Q: The target is an HD domain-containing protein from Verrucomicrobiae, possibly just one domain of it, and the binder is a 77-residue minibinder.

Target sequence: MLTSSELPLWQLVTARFRLGAHSDHGPRHWRTVLRNGLYLCRHHAADEEVIRFFALFHDSCRENEYRDPQHGLRGAQLALEFREAGHYQLDDTRMGLLVTACEIHNGAAPQSDPTLAVCLDADRLDLGRVGITPDPARLSTSTARDIAARLAWHELESK

Starting binder: QKVSKEEYEKYIELQKLIKNGDYKKAKKLIKKILKKAPPKDKIFVSYWLEFLENGQYKTLKFMLKFFIKIMKKKLKK

Predicted starting complex, target first:
């Protein structure tokens, strides 16, 4: 799950998060997206490091709990800003995947690239927190689609 | 892999078209770039077309600026 080396970065991003500890889009959600993404990485050839940064940054610049169509762009901008400031390292190619995942996560159709697919699925598999059942047709990986079709959410919690 | 000066200048031309709001010319140029792009770049270029068609111009500008920085590092010298 979250490693000790990642904790300082998570603390920095959390400290500036605008919606507070009870937000449906805050750090609890980010940790669930991380859990889901790491589970899916066991079954798909996705870039785990990109998924870890996606979990942290994708919703980090939300300004409200409702329609916020630019939050993915703001999350991508923060991820780039923090890399440029030296808070973490990620090469340009993998950074391209990270900023793309953040930009598209809110509304994109299913993705064929394994890293983008796992990022989007990891997020969408947590829709239950806001009363929405994830639609298998909106999921990219076979693993996530199968879990959603069977309503087998408990599998995401397995060690 | 290195990028030719001609390839790089197409990305700069595209950035200028988007900045100036010339979206019809930008769409045509993106399609030309997409046809000739190596597989590793086609993923990103195809999203530029989607962003343009959806009216996501701020997103397109950000992604293109980022991509141009990467391509500048690969420019033949």
């Amino acid at each position: 799950m979250l490693t000790s080396s990642e904790l300082p970065l998570w603390q920095l991003v959390t400290a500036r998060f605008r919606l507070g500890a009870h937000s449906d889009h805050g750090p609890r959600h980010w940790r669930t997206v991380l859990r889901n993404g790491l589970y899916l990485c066991r079954h798909h050839a996705a870039d785990e490091e990109v998924i870890r940064f996606f979990a942290l940054f994708h919703d980090s610049c939300r300004e409200n709990e409702y329609r916020d169509p630019q939050h993915g762009l703001r999350g991508a901008q923060l991820a780039l800003e923090f890399r440029e400031a030296g808070h973490y390292q990620l090469d340009d190619t993998r950074m391209g995947l990270l900023v793309t995942a953040c930009e598209i996560h809110n509304g994109a159709a299913p993705q064929s690239d394994p890293t983008l697919a796992v990022c989007l699925d990891a997020d969408r598999l947590d829709l239950g927190r806001v009363g929405i059942t994830p639609d298998p047709a909106r999921l990219s990986t076979s693993t996530a689609r199968d879990i959603a079709a069977r309503l087998a959410w408990h599998e995401l919690e397995s060690k | 892999q290195k990028v030719s000066k001609e390839e790089y200048e197409k990305y700069i031309e595209l950035q200028k078209l988007i900045k100036n709001g010339d979206y019809k010319k930008a769409k045509k140029l993106i399609k030309k770039i997409l046809k000739k792009a190596p597989p590793k770049d086609k993923i990103f270029v195809s999203y530029w077309l989607e962003f343009l068609e959806n009216g996501q111009y701020k997103t397109l500008k950000f992604m293109l600026k980022f991509f141009i920085k990467i391509m500048k590092k690969k420019l033949k010298k």

How does the starting design sit?

A: The structures and binding outcomes here are all computed, not measured. The binder's third and fourth helices lie against a mostly helical face of the target. From the third, Phe44, Tyr47 and Phe51 cover the target's Gly96, Thr100 and Ile104. From the fourth, Phe62, Met63 and Phe66 gather around the target's Val99, with Thr59 at one end of the contact and Ile70 and Lys73 at the other. This design is the first reference, and any design predicted to bind better takes its place.

Q: The binder's Ile70 rests against the target's Asp92. Is Ile70→Phe worth pursuing for binding?

A: No, it is predicted to bind worse. The ring reaches the target's Thr93 as well as Asp92, but the binder's Thr59 loses a hydrogen bond to the target's Glu103. Extra bulk at this polar edge may shift the helix.

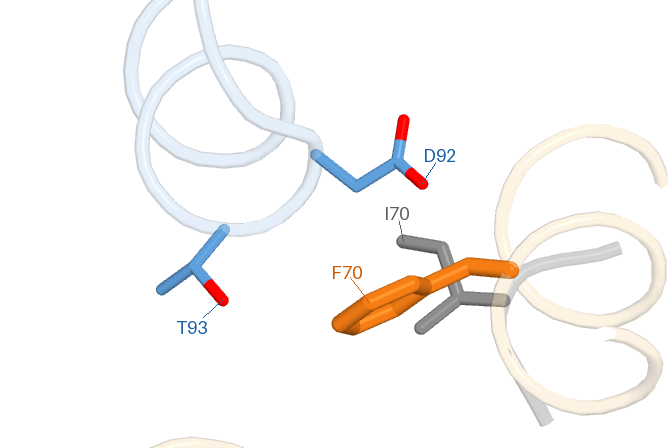
Ile70→Phe beside the target's Asp92 and Thr93, with the old side chain gray, the new one orange and target residues blue. In every panel, a dashed line is a polar contact in that particular model; the text goes by what most predictions agree on, which may be fewer bonds.

Q: The binder's Phe62 nestles among the target's Leu73, Ala76, Gln77, Leu80 and Val99. Would Phe62→Met hurt the grip?

A: Yes, predicted binding weakens sharply, and the binder has no reliable placement. Methionine is hydrophobic too, but a flexible chain probably cannot fill this hollow as a rigid ring does.

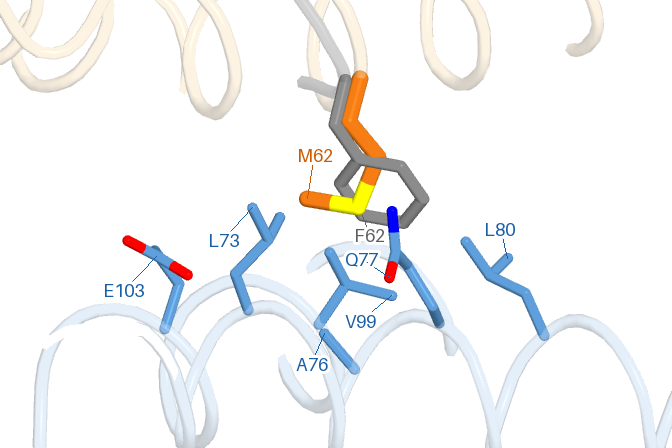
Phe62→Met among the target's Leu73, Ala76, Gln77, Leu80 and Val99.

Q: The binder's Lys58 only grazes the target's Gln70 and Leu73. Is binding diminished with Lys58→Arg?

A: No, predicted binding is about the same. Arginine keeps the positive charge and the same glancing contact, so the reference stays.

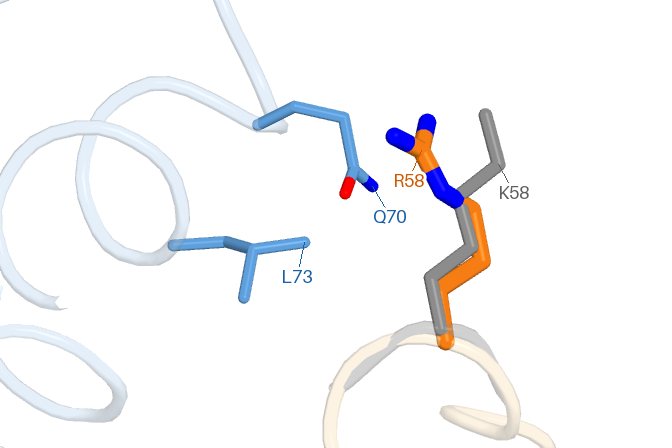
Lys58→Arg near the target's Gln70 and Leu73.

Q: Is Lys58→Asp, at that same fringe position, worth pursuing?

A: Yes, it is predicted to bind better and becomes the reference. Aspartate still only brushes the target's Gln70 and Leu73, and the binder's Met63 loses touch with the target's Thr100, so the contacts don't explain the gain. The shorter side chain or reversed charge may matter.

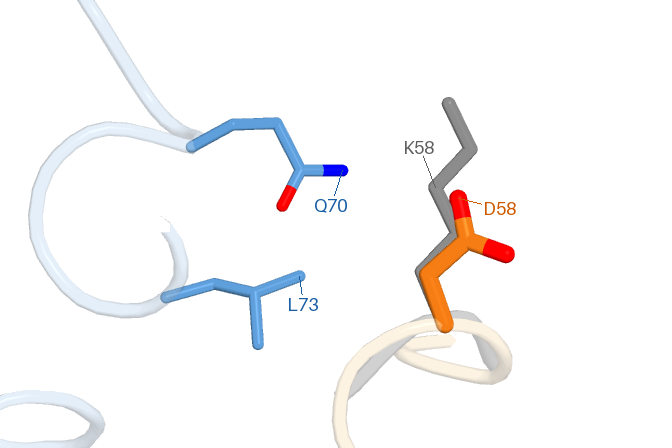
Lys58→Asp near the target's Gln70 and Leu73.

Q: The binder's Phe44 lies on the target's Gly96 and Leu97, and its Phe66 on Leu80, Met95, Gly96 and Val99. Its Lys73 forms a salt bridge with the target's Asp92, close to the like-charged Arg83. Would Phe44→Tyr, Phe66→Tyr and Lys73→Gln together hurt the grip?

A: Yes, the predicted loss is large, and no trustworthy pose emerges. Hydroxyl groups may be hard to bury on this nonpolar surface, and glutamine cannot form a salt bridge, but the effects can't be separated.

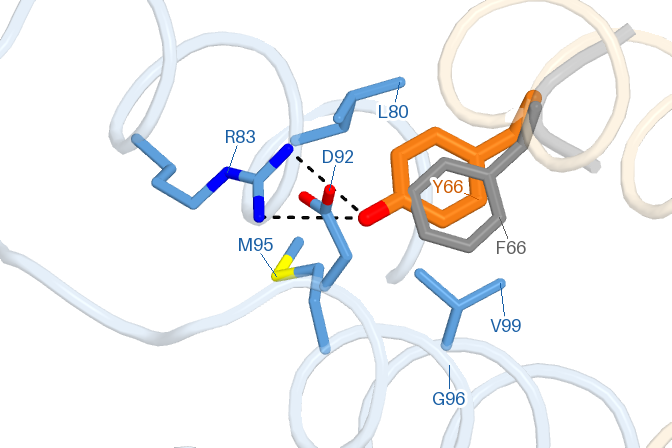
Phe66→Tyr with the target's Leu80, Met95, Gly96 and Val99.

Q: Is binding diminished by Phe66→His alone, on that patch around the target's Leu80 and Met95?

A: Yes, greatly in the prediction, and the binder's position becomes uncertain. Histidine is smaller and more polar, probably a poor match for these hydrophobic neighbors.

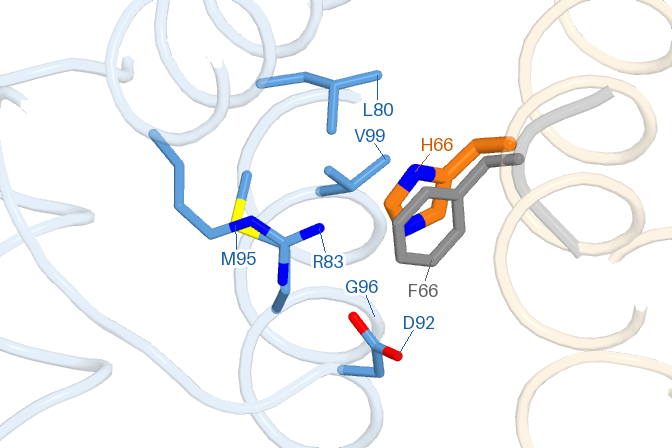
Phe66→His with the target's Leu80, Met95, Gly96 and Val99.

Q: Is Phe62→His, in the hollow between the target's Leu73, Leu80 and Val99, worth pursuing?

A: No, it is expected to bind far worse, with no dependable pose. A flat ring is apparently not enough, and histidine's nitrogens would find few partners here.

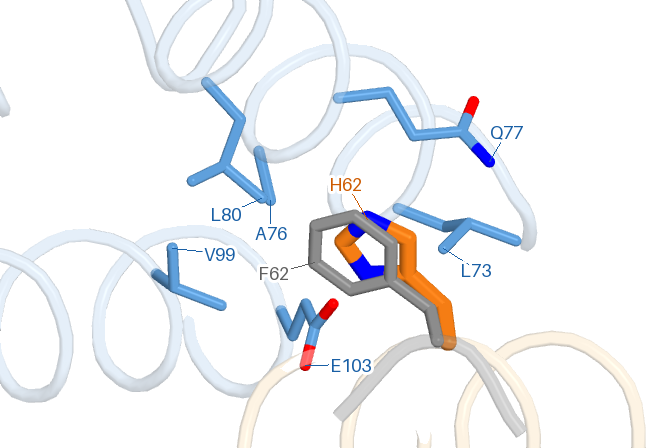
Phe62→His among the target's Leu73, Ala76, Gln77, Leu80 and Val99.

Q: Would Phe62→Gly, removing the side chain from that hollow, hurt the grip?

A: Yes, modelled binding falls steeply, and the binder finds no clear seat. Glycine would leave the hollow empty and may also loosen the helix.

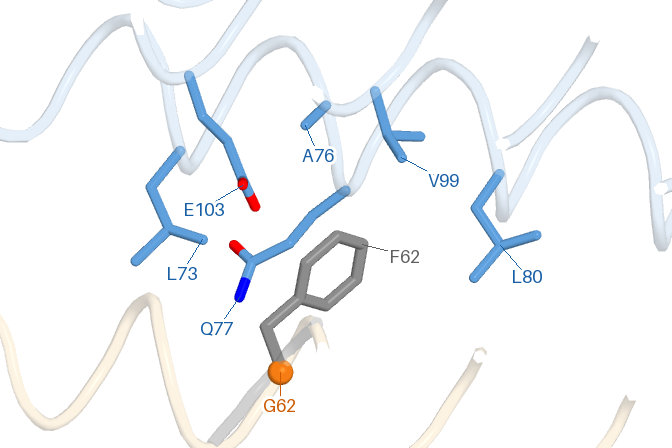
Phe62→Gly overlaid on the reference pose, with the target's Leu73, Ala76, Gln77, Leu80 and Val99.

Q: The binder's Phe44 covers the target's Gly96 and Leu97, and its Thr59 touches Glu103. Its Tyr47 lies against the target's Thr100, Ile104 and Gln111, hydrogen-bonding to the last. Is binding diminished with Phe44→Gln, Tyr47→His and Thr59→Ile?

A: Yes, it is predicted to be weaker. The binder's His47 keeps the hydrogen bond and Ile59 adds the target's Leu73, but Gln44 loses the target's Leu97 and Phe62 loses Val99. Reduced hydrophobic cover may be the cost, though no edit can be singled out.

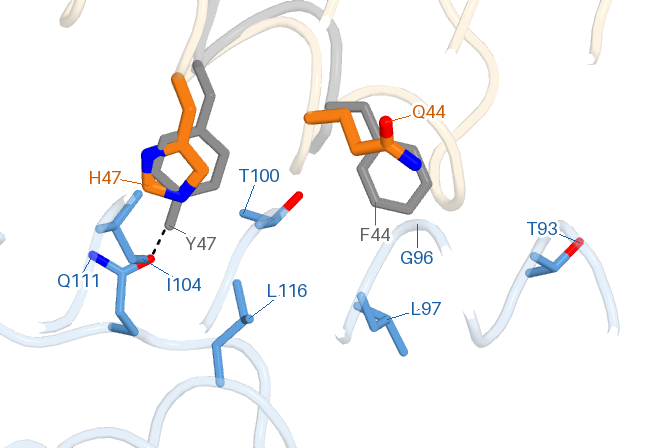
Tyr47→His and Phe44→Gln with the target's Gly96, Leu97, Thr100, Ile104 and Gln111.

Q: Is Tyr47→Leu worth pursuing, where the ring meets the target's Thr100, Ile104 and Gln111?

A: No, predicted binding is much worse. Leucine hardly reaches the target's Thr100 and Gln111, and both the Ile104 contact and the hydrogen bond disappear. It seems to lack the reach and flat face for this surface.

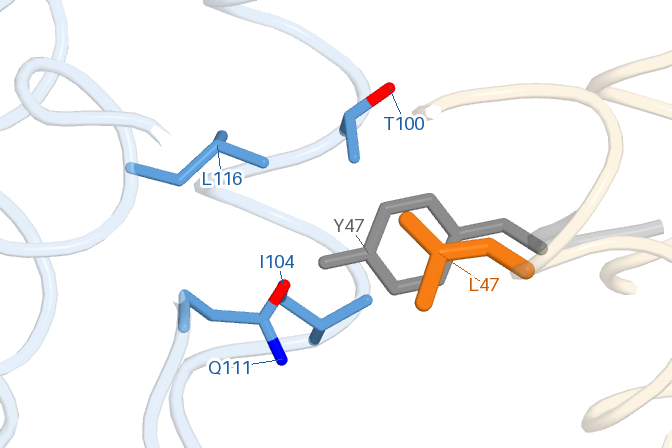
Tyr47→Leu with the target's Thr100, Ile104, Gln111 and Leu116.

Q: The binder's Met63 sits against the target's Val99 and Glu103. Would Met63→His hurt the grip?

A: No, it is predicted to improve it greatly, and this design becomes the reference. Histidine leaves the target's Val99 but stays on Glu103, which the binder's Phe51 now touches too. A polar ring that can donate a hydrogen bond plausibly suits the carboxylate better than methionine does, although no such bond appears in this model.

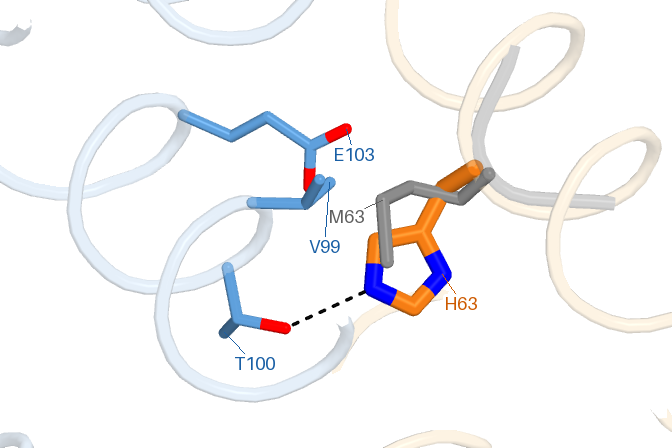
Met63→His with the target's Val99, Thr100 and Glu103.

Q: The binder's Phe62 fills its hollow, Phe66 covers the target's Leu80, Met95 and Gly96, and Ile70 meets Asp92. Is binding diminished with Phe62→Leu, Phe66→Leu and Ile70→Val?

A: Yes, severely in the prediction, leaving no credible pose. Each side chain stays hydrophobic but shrinks, so together they may leave gaps.

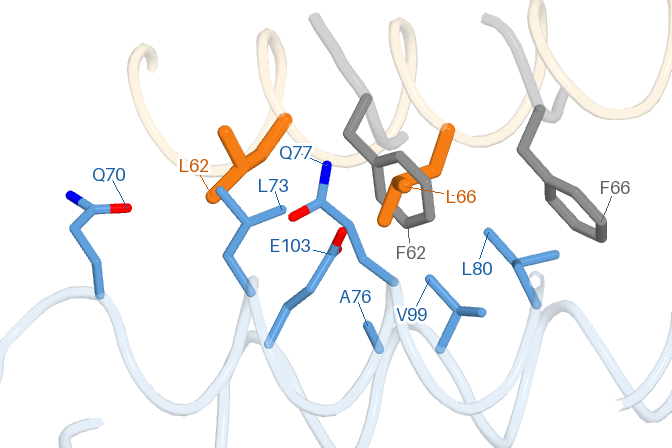
Phe62→Leu and Phe66→Leu with the target's Leu73, Ala76, Gln77, Leu80 and Val99.

Q: Is Ile70→Val by itself, next to the target's Asp92, worth pursuing?

A: Not for binding, which is predicted to be essentially unchanged, so the reference stays. Valine keeps the Asp92 contact, while the binder's Lys73 sits nearer the target's Arg83. The leucines therefore look the likelier trouble in the previous design.

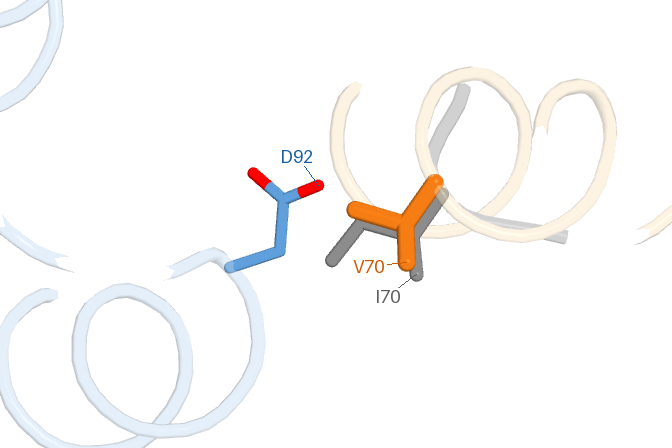
Ile70→Val beside the target's Asp92.

Q: Would Phe66→Leu alone, over the target's Leu80, Met95 and Gly96, hurt the grip?

A: Yes, it is expected to weaken binding. Leucine touches the target's Leu80 and Val99 but loses Met95 and Gly96, while the binder's Ile43 picks up the target's Leu97. Glycine leaves an open spot on a helix, which a broad nonpolar ring probably covers best.

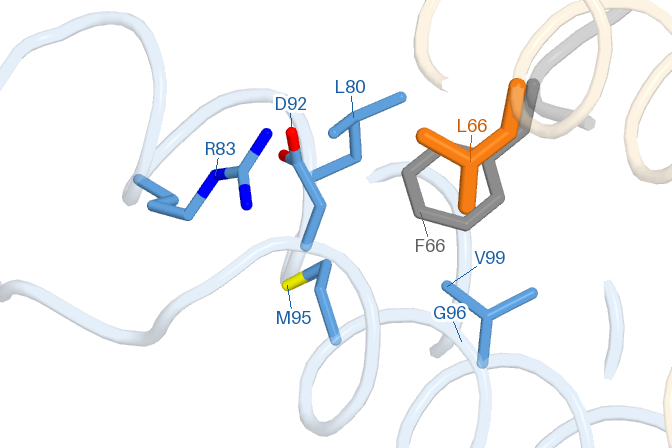
Phe66→Leu with the target's Leu80, Met95, Gly96 and Val99.

Q: The binder's Ile43 touches the target's Asp113 and Leu116, and its Ile70 touches Asp92. Its Tyr47 spans the target's Thr100, Ile104, Gln111 and Leu116, with the hydrogen bond to Gln111. Is binding diminished with Ile43→Leu, Tyr47→Phe and Ile70→Val?

A: No, predicted binding is enhanced, and all these edits pass into the new reference. Each position keeps its neighbors, though the hydrogen bond is gone. The binder's Phe66 gains the target's Asp92, and its Lys73 nears Arg83. At 47 the ring seems to matter more than the hydroxyl. Val70 alone made little difference, so the gain may come from Leu43, Phe47 or the combination.

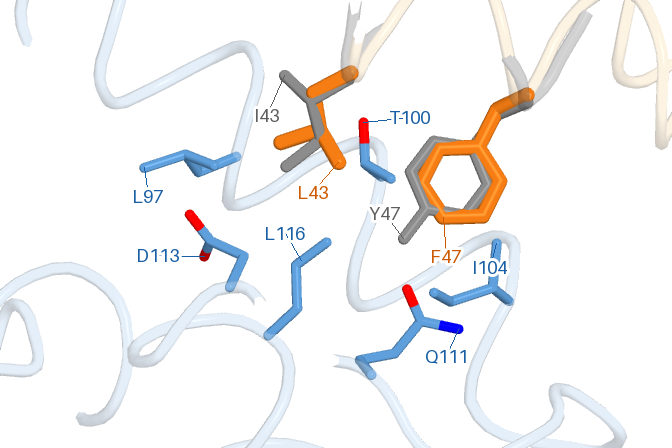
Tyr47→Phe and Ile43→Leu with the target's Thr100, Ile104, Gln111, Asp113 and Leu116.

Q: The binder's Phe47 now spans that surface, Phe62 occupies its hollow, and Lys73 pairs with the target's Asp92. Is a design with Phe47→Tyr, Phe62→Trp and Lys73→Leu worth pursuing?

A: No, it is predicted to bind far worse. The binder's Tyr47 regains the bond to the target's Gln111, Trp62 extends to Glu103, and Phe66 trades the target's Asp92 for Val99. Leu73 on the binder gives up the salt bridge and only skims Asp92. Crowding by tryptophan or the lost charge pair could be responsible, but neither is isolated.

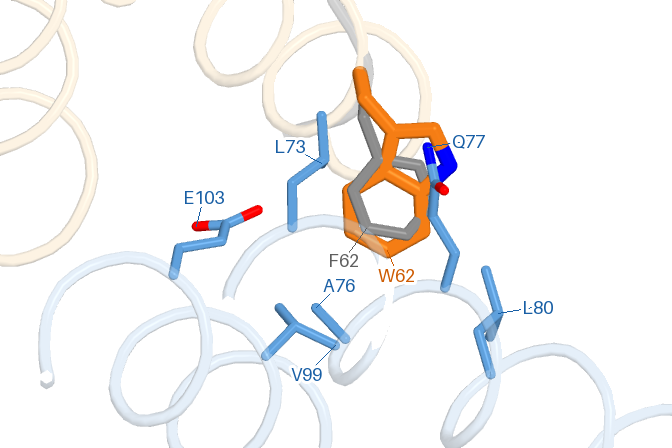
Phe62→Trp among the target's Leu73, Ala76, Gln77, Leu80, Val99 and Glu103.

Q: The binder's Phe51 lies on the target's Glu103 and Ile104, while its Val70 and Lys73 both meet Asp92. Would Phe51→Lys, Val70→Asn and Lys73→Tyr hurt the grip?

A: Yes, the computed drop is large, and the pose is unresolved. The edits would remove both the ring over the target's Ile104 and the salt bridge, and their shares of the loss are unknown.

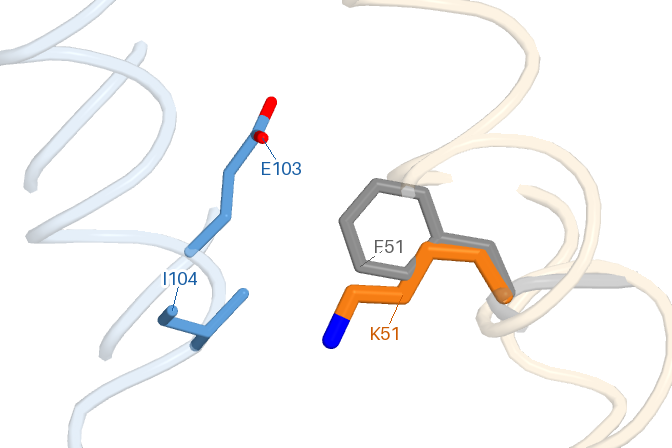
Phe51→Lys overlaid on the reference pose, with the target's Glu103 and Ile104.

Q: The binder's Lys73 bridges to the target's Asp92 near Arg83. Is binding diminished with Lys73→Arg?

A: No, it is expected to hold about steady, and the reference stays. Arginine keeps the salt bridge and the like-charged neighbor, though the binder's Phe66 slips off the target's Asp92. Either positive side chain seems to serve.

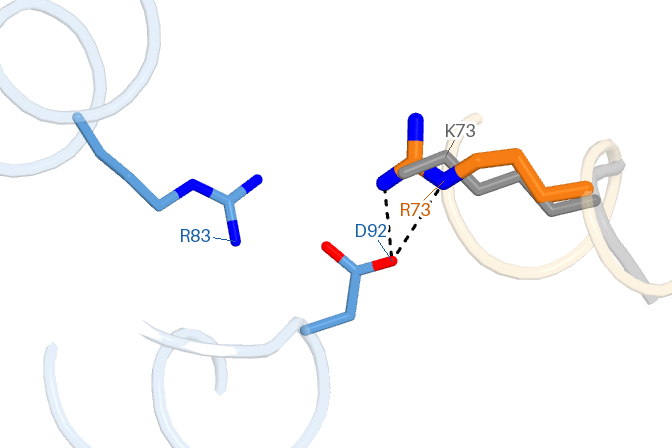
Lys73→Arg with the target's Arg83 and Asp92.

Q: The binder's Phe47 lies across the target's Thr100 and Ile104, its Phe62 between Leu73 and Leu80, and its Val70 on Asp92. Is a design with Phe47→His, Phe62→His and Val70→Arg worth pursuing?

A: No, predicted binding is far weaker, without a reliable pose. His62 alone did as much to an earlier reference, so it could account for this, and little can be said about the other edits.

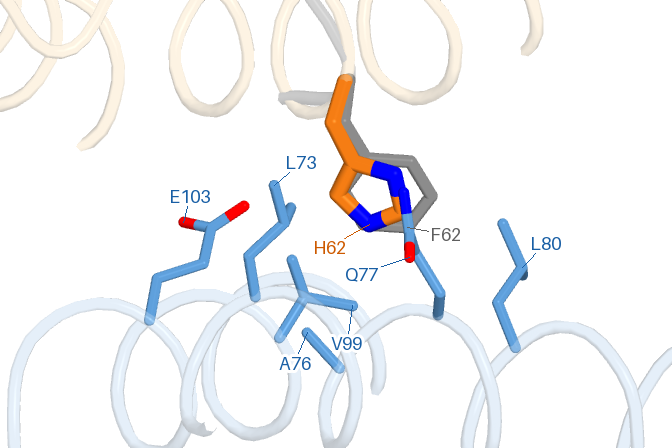
Phe62→His overlaid on the reference pose, with the target's Leu73, Ala76, Gln77, Leu80 and Val99.

Q: Which design is best overall?

A: The one carrying Ile43→Leu, Tyr47→Phe, Lys58→Asp, Met63→His and Ile70→Val. It is predicted to bind far better than the start, with a confidently modelled interface in which the binder's His63 touches the target's Thr100 and hydrogen-bonds to Glu103.

Final binder: QKVSKEEYEKYIELQKLIKNGDYKKAKKLIKKILKKAPPKDKLFVSFWLEFLENGQYDTLKFHLKFFIKVMKKKLKK

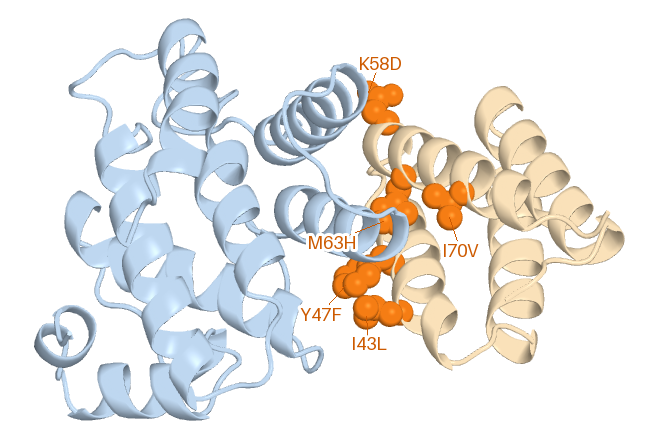
The final complex, with the target pale blue, the binder pale orange and side chains that differ from the start as orange spheres.

Q: What does this target want from a binder?

A: The predictions favor an aromatic, nonpolar core. That means phenylalanine at binder position 62, in the hollow by the target's Leu73, Leu80 and Val99, and at 66, over Met95 and Gly96. Position 47 suits a six-membered ring across the target's Thr100 and Ile104, with no need for a hydroxyl. The binder's Phe44 and Phe51 flank this core and Leu43 meets the target's Leu116, though these were changed only alongside other edits.

Around the core, the predictions favor histidine at binder position 63 facing the target's Glu103, aspartate at 58, valine or isoleucine at 70, and lysine or arginine at 73 facing the target's Asp92. They argue against smaller or more polar replacements for Phe62 and Phe66, leucine at 47, and a bulky ring at 70.